# Antibody variants against the signal recognition particle 19 kDa protein

A helical glutamate stood out in this site, its carboxylate held by a salt bridge and hydrogen bonds from an antibody's third heavy-chain loop. It belonged to the target, the signal recognition particle 19 kDa protein of Methanococcoides burtonii. All structures and binding outcomes here were inferred by computation, and none was measured.

Target sequence: MREKGKLVIWPANLDKSRSRKGGRIISRKSSLEAPLLRELTAAAEKLNLNPEVEADKKYPRTWWESSGRILVDNNEAKTMVARKIAKTIKEARGG

Starting antibody Fv: VH: EVTLKESGPALVKPTQTLTLTCTFSGFSVSKYVLVAGWIRQPPGKALEWLANIFINDEKAYNPSLKNRLTISKDTSKNQVVLTMTNMDPVDTATYYCARGNGLGLNVWGQGTMVTVSS VL: DIQMTQSPSSLSASVGDRVTITCLASEDIEYFLAWYQQKPGKAPKLLIYAARILESGVPSRFSGSGSGTDYTLTISSLQPEDFATYYCQQDDTKLYTFGGGTKVEIK

Predicted structure:
Amino acid sequence: MREKGKLVIWPANLDKSRSRKGGRIISRKSSLEAPLLRELTAAAEKLNLNPEVEADKKYPRTWWESSGRILVDNNEAKTMVARKIAKTIKEARGG
Amino acid sequence: EVTLKESGPALVKPTQTLTLTCTFSGFSVSKYVLVAGWIRQPPGKALEWLANIFINDEKAYNPSLKNRLTISKDTSKNQVVLTMTNMDPVDTATYYCARGNGLGLNVWGQGTMVTVSS
Amino acid sequence: DIQMTQSPSSLSASVGDRVTITCLASEDIEYFLAWYQQKPGKAPKLLIYAARILESGVPSRFSGSGSGTDYTLTISSLQPEDFATYYCQQDDTKLYTFGGGTKVEIK
Repeated sequence: MREKGKLVIWPANLDKSRSRKGGRIISRKSSLEAPLLRELTAAAEKLNLNPEVEADKKYPRTWWESSGRILVDNNEAKTMVARKIAKTIKEARGG
Repeated sequence: EVTLKESGPALVKPTQTLTLTCTFSGFSVSKYVLVAGWIRQPPGKALEWLANIFINDEKAYNPSLKNRLTISKDTSKNQVVLTMTNMDPVDTATYYCARGNGLGLNVWGQGTMVTVSS
Repeated sequence: DIQMTQSPSSLSASVGDRVTITCLASEDIEYFLAWYQQKPGKAPKLLIYAARILESGVPSRFSGSGSGTDYTLTISSLQPEDFATYYCQQDDTKLYTFGGGTKVEIK
């Protein structure tokens, strides 16, 4: 289930460079190059999803990867929310 | 709704250390504050960034003031604290704290005027 | 650190005018630029982040554009409440930098 009744979104969920098995949950066409935690957070705020940010500092072995996650309101399917966040970030990036 | 309020002395003597506190109301500084920063503005002059603290406890300081500034987070009090050493009359300014989600600073305190004079 | 050069430093305009303010970064900041409005005696207010995204509640007459080093804030039809000082600010790096400000005055 979701954390605290919220959806958990990771940068890896939107990452064009990752396979589906590697954590991507939307199509590569809908995904982004190197999505940043701060980009996810800003997009979620713009979408009124009330993002809670969790920066992960407890796992040094995963430290070299993009880390952290957001917890957002659970009003829609996770893949739909991930697509909206990715689209919002693309618009901010200019494209 | 999130609000920020700066607190600290209105008057500081030259050479003294200034300590300013930013108190967050409405949500936790540990969860909803990707960046908290301090910005000052001398009367009639431009905004000058001083320091940031990020949600992962990383810190950044204005290079021209770096040896004088310390920023920290007190999660038990839901506060961000700025310390600035060796105050001088040229440091007279309104001091603001602000919060962002990593893209822009979207919540600001009302500011607190700090006058440095003997 | 990244220097932000804002121009003009001041301008005079009438209600209804189209106003354009520019901000030049000393190095590529991709799109990590915010615009703020400040009225006398008040804290700054975020208008635009990520060069072009309007903050909630900001009127649509405000728009931002640019990428790389050159950025522009446009007010399409100036209103009485828009007479203020405007600042750009980069957040591409952890070391934030503000522009020098542009004071927009009534003509």

Numbering runs sequentially along each chain, without an antibody numbering scheme. Binder residues are marked heavy or light. Each mutant was made from the best design so far, the incumbent, and compared with it.

## Light D92Y

Light D92Y was predicted to bind better than the starting design and became the incumbent. In CDR-L3, light Asp92 had only grazed target Arg38, whereas the tyrosine hydrogen-bonded to it through its backbone. Any benefit may therefore have come from loop positioning more than from the ring.

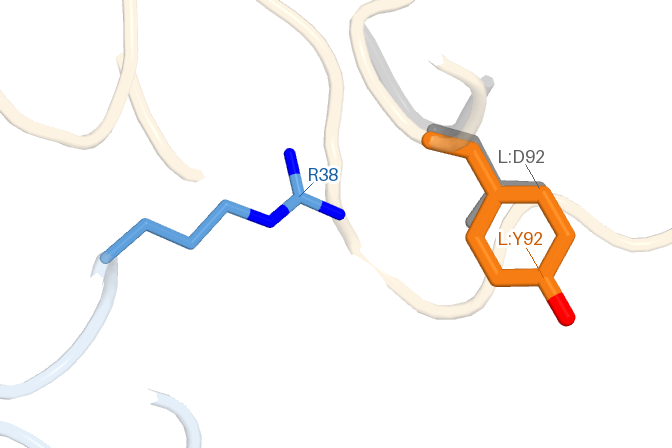
Light D92Y, with the old side chain gray, the new one orange and target Arg38 blue. Here and below, any dashes link polar atoms that lie close in one sampled model; the text follows the consensus of the predictions, so the two can differ.

## Heavy S30V

Heavy S30V registered as a computed regression and was dropped. The CDR-H1 serine had brushed target Val53, while valine made no lasting contact. Heavy Asn56 and Glu58 gained contacts around target Pro60, so the contacts did not readily explain the decline.

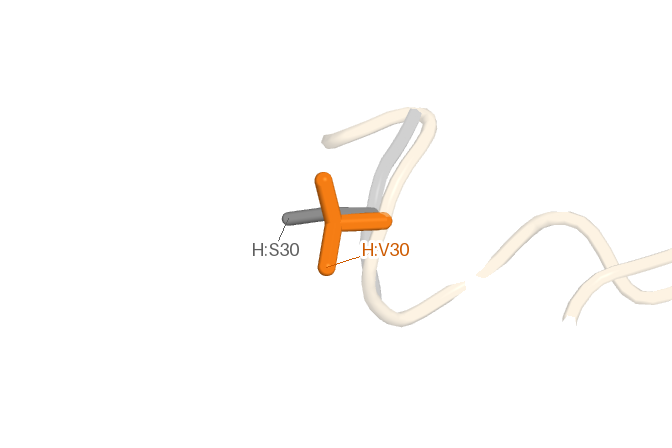
Heavy S30V, with no target residue near enough to draw.

## Light A50F

The light A50F mutant was modelled to bind far worse and was discarded. In CDR-L2, alanine had lightly touched target Ala92. Phenylalanine lay against target Ala92 and Arg93, while light Tyr31 lost both contacts and its hydrogen bond to target Glu39. The bulky ring probably displaced a useful neighbour.

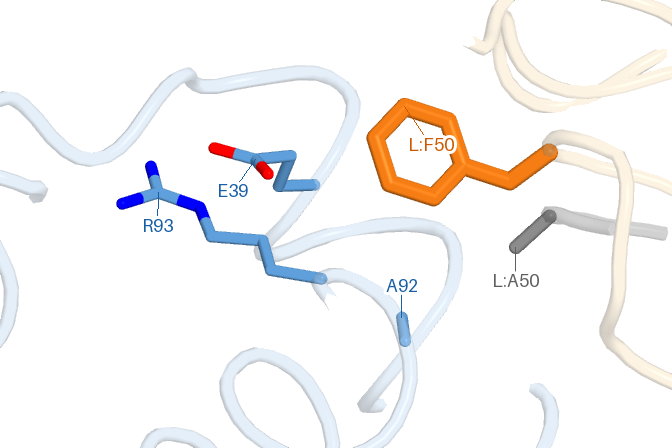
Light A50F with target Glu39, Ala92 and Arg93.

## Light I53M

Between the incumbent and light I53M, the mutant was the slightly better predicted binder and was carried forward. Methionine kept this CDR-L2 position's packing against target Lys46 and Ala92 and added target Glu91. Its longer, flexible side chain plausibly reached further along the helix.

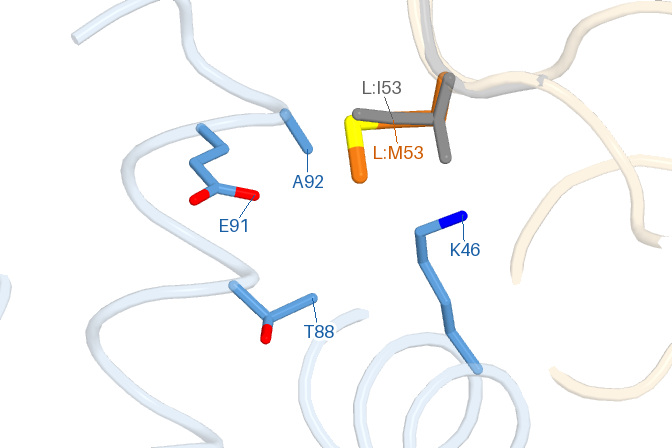
Light I53M with target Lys46, Thr88, Glu91 and Ala92.

## Light Y92D

Light Y92D was predicted to roughly preserve affinity, and the incumbent kept its tyrosine. Restoring aspartate reduced the backbone hydrogen bond with target Arg38 to a glancing contact, while light Ala50 settled against target Ala92. Tyrosine's earlier advantage thus seemed uncertain, or dependent on the surrounding sequence.

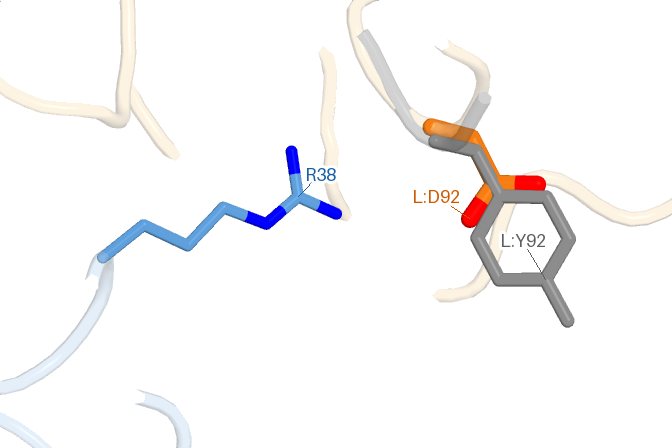
Light Y92D with target Arg38.

## Light R52M

Set against the incumbent, light R52M had worse computed binding and was not kept. In CDR-L2, arginine had hydrogen-bonded to the backbone of target Ala92 and rested against target Gly94. Methionine, whose side chain cannot donate that bond, touched only target Gly95. The bond from light Tyr92 to target Arg38 also disappeared.

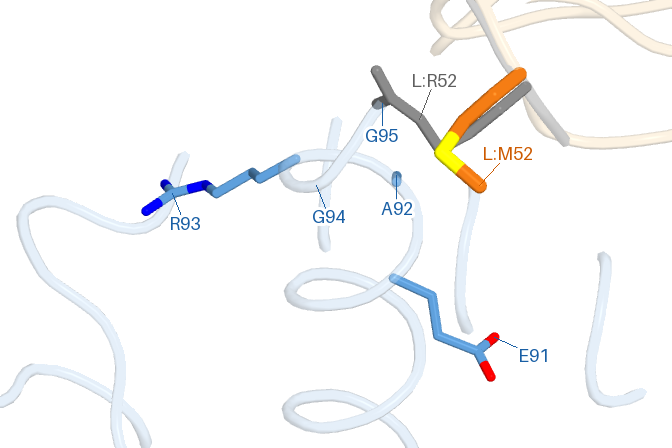
Light R52M with target Glu91 through Gly95.

## Heavy I55M

Heavy I55M was a predicted step back, so isoleucine stayed. This CDR-H2 residue had packed against target Val53 and Trp63, and methionine exchanged the tryptophan for target Ala55. The branched side chain may have fitted better, although light Tyr92 also lost its bond to target Arg38.

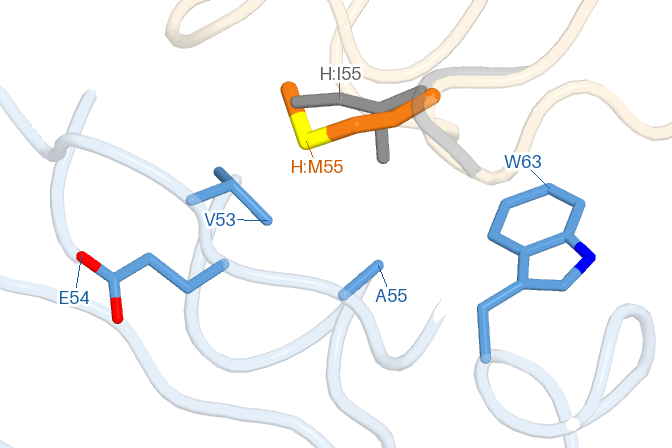
Heavy I55M with target Val53, Ala55 and Trp63.

## Light R52K

The light R52K mutant was expected to bind about as well as the incumbent, which stood. Lysine gave up arginine's contacts with target Ala92 and Gly94 but hydrogen-bonded to the backbone of target Glu91. A positive donor plausibly suited this helix end, where backbone carbonyls tend to be exposed.

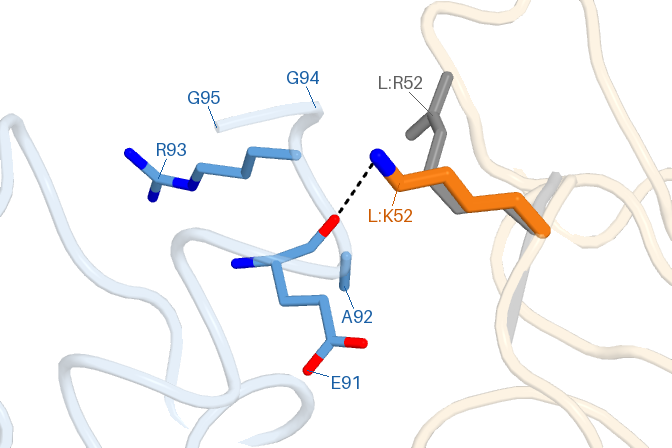
Light R52K with target Glu91 through Gly95.

## Light R52F

Of light R52F and the incumbent, the incumbent was by far the better predicted binder and remained. Phenylalanine lay against target Gly94 and Gly95 without bonding to target Ala92, and light Tyr92 lost its bond to target Arg38. As with methionine, nonpolar packing apparently could not replace a hydrogen bond.

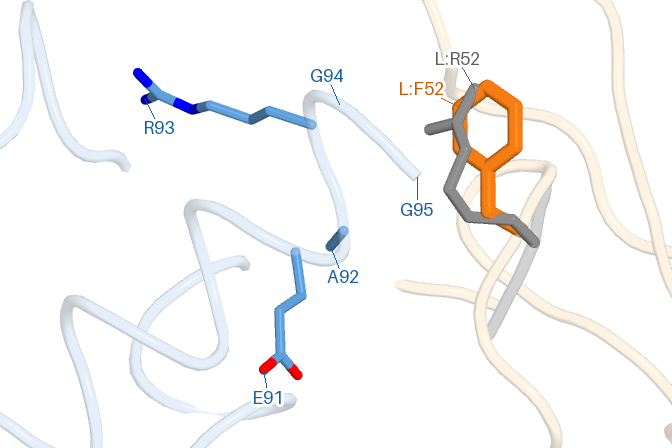
Light R52F with target Glu91 through Gly95.

## Heavy N101K

Heavy N101K was predicted to reduce affinity and was set aside. The CDR-H3 asparagine had hydrogen-bonded to target Glu45, the site's distinctive glutamate. Lysine formed a salt bridge there and touched target Thr41, while light Tyr92 lost its bond to target Arg38. With heavy Arg99 already paired to the glutamate, another charge may not have repaid the cost of shedding its water.

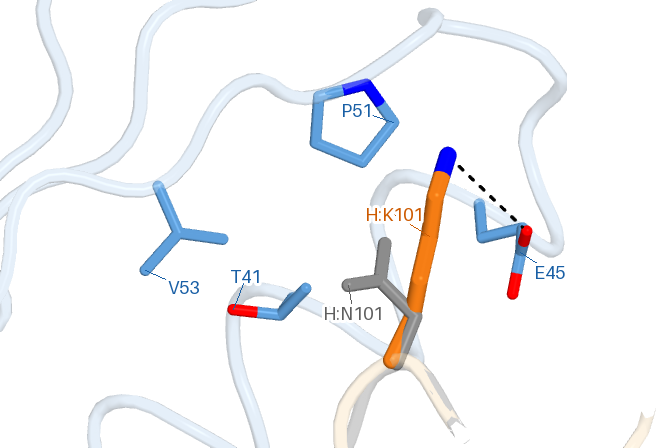
Heavy N101K with target Thr41, Glu45, Pro51 and Val53.

## Heavy Y32H

When heavy Y32H was weighed against the incumbent, its modelled binding was better, and it took over. In CDR-H1, tyrosine had covered target Pro51 and Glu52, whereas histidine touched only the latter. A smaller polar ring may have suited that acidic neighbour, but no new contact explained the gain.

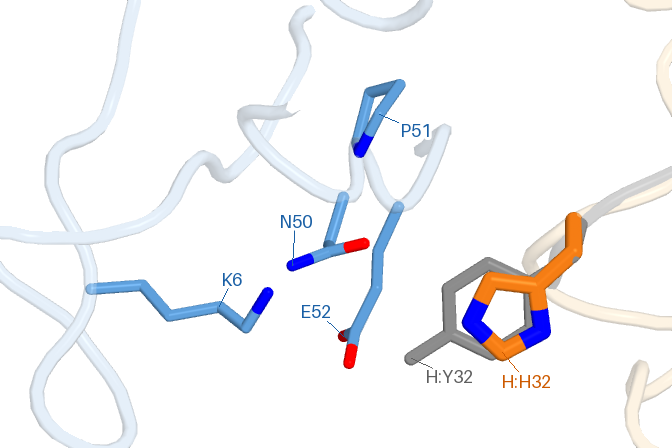
Heavy Y32H with target Lys6, Asn50, Pro51 and Glu52.

## Light R52K with heavy His32 in place

On this incumbent, light R52K was a computed regression, and arginine stayed. Lysine now touched target Gly95 without replacing arginine's hydrogen bond to the target backbone, and light Leu54 lost its bond to target Lys46. Lysine seemed an adequate substitute only when it bonded to the helix end.

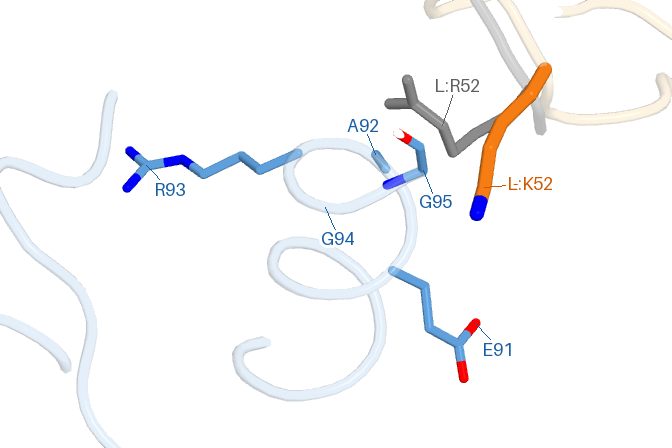
Light R52K with target Glu91 through Gly95.

## Heavy N101H

The heavy N101H mutant was modelled to bind about equally well and was not adopted. Histidine lost asparagine's hydrogen bond to target Glu45 and contact with target Ala42. It packed against target Thr41, Glu45, Pro51 and Val53 and bonded to the proline's backbone, so one polar interaction may have offset another.

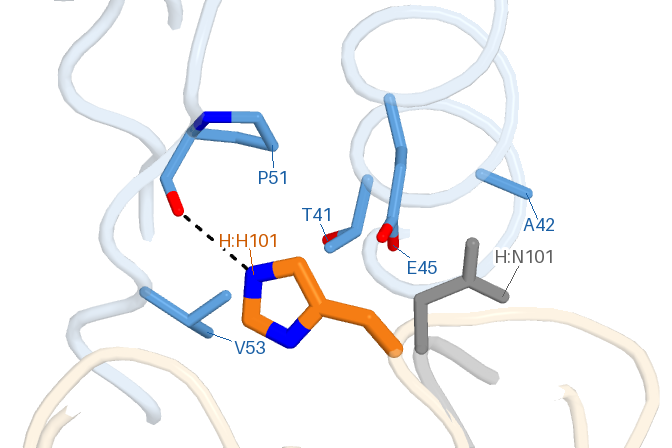
Heavy N101H with target Thr41, Ala42, Glu45, Pro51 and Val53.

## Heavy L34F

Neither heavy L34F nor the incumbent emerged as the better predicted binder, so leucine remained. Both CDR-H1 side chains contacted target Arg38, Thr41 and Val53. Phenylalanine added target Leu37 and traded target Trp63 for Trp64, but contacts lost by heavy Phe54 and light Leu54 may have cancelled any benefit.

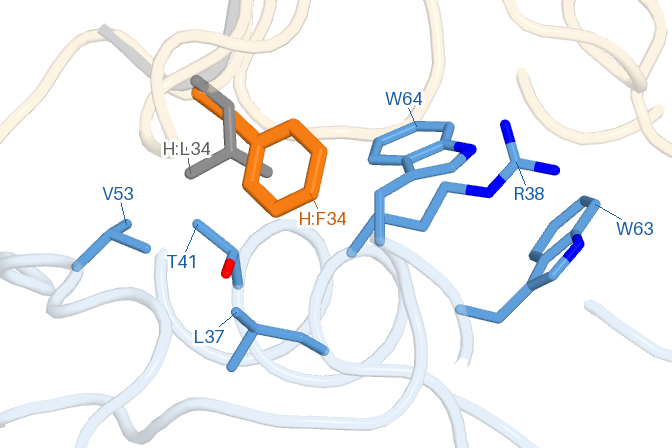
Heavy L34F with target Leu37, Arg38, Thr41, Val53, Trp63 and Trp64.

## Light F32N

Light F32N was predicted to lower affinity and was dropped. The CDR-L1 phenylalanine had packed against target Leu36 and Arg38. Asparagine offered only a hydrogen bond to that arginine, and light Tyr31 lost its bond to target Glu39. A broad aromatic face probably suited this surface better than a small amide.

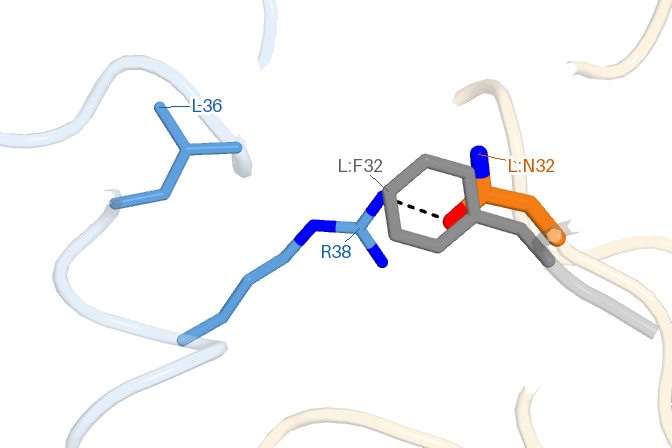
Light F32N with target Leu36 and Arg38.

## Light D92Y, light I53M and heavy Y32H together

The best design overall carried these three changes and was predicted to bind far better than the start, with a confidently modelled interface.

Final sequence: VH: EVTLKESGPALVKPTQTLTLTCTFSGFSVSKHVLVAGWIRQPPGKALEWLANIFINDEKAYNPSLKNRLTISKDTSKNQVVLTMTNMDPVDTATYYCARGNGLGLNVWGQGTMVTVSS VL: DIQMTQSPSSLSASVGDRVTITCLASEDIEYFLAWYQQKPGKAPKLLIYAARMLESGVPSRFSGSGSGTDYTLTISSLQPEDFATYYCQQDYTKLYTFGGGTKVEIK

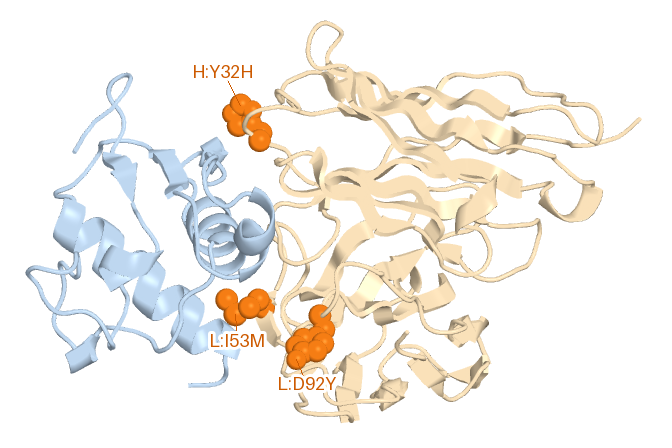
The whole final complex, with the target pale blue, the binder pale orange and side chains differing from the start as orange spheres.

## What this target wanted from a binder

The predictions favored a polar grip on target Glu45 from heavy Arg99, Asn101 and Asn106, with histidine tolerated at heavy 101. At the helix end around target Ala92, they favored a positive hydrogen-bond donor at light 52, most reliably arginine.

Packing carried much of the rest. The preferred side chains were phenylalanine at light 32 against target Arg38, leucine or phenylalanine at heavy 34 and isoleucine at heavy 55 against target Val53, and, narrowly, methionine at light 53. Histidine was favored at heavy 32, while support for tyrosine at light 92 was mixed.

The predictions argued most strongly against phenylalanine at light 50 or 52. They also disfavored methionine at light 52 or heavy 55, valine at heavy 30, lysine at heavy 101 and asparagine at light 32. A new contact, even a salt bridge, did not ensure better predicted binding when existing ones were lost.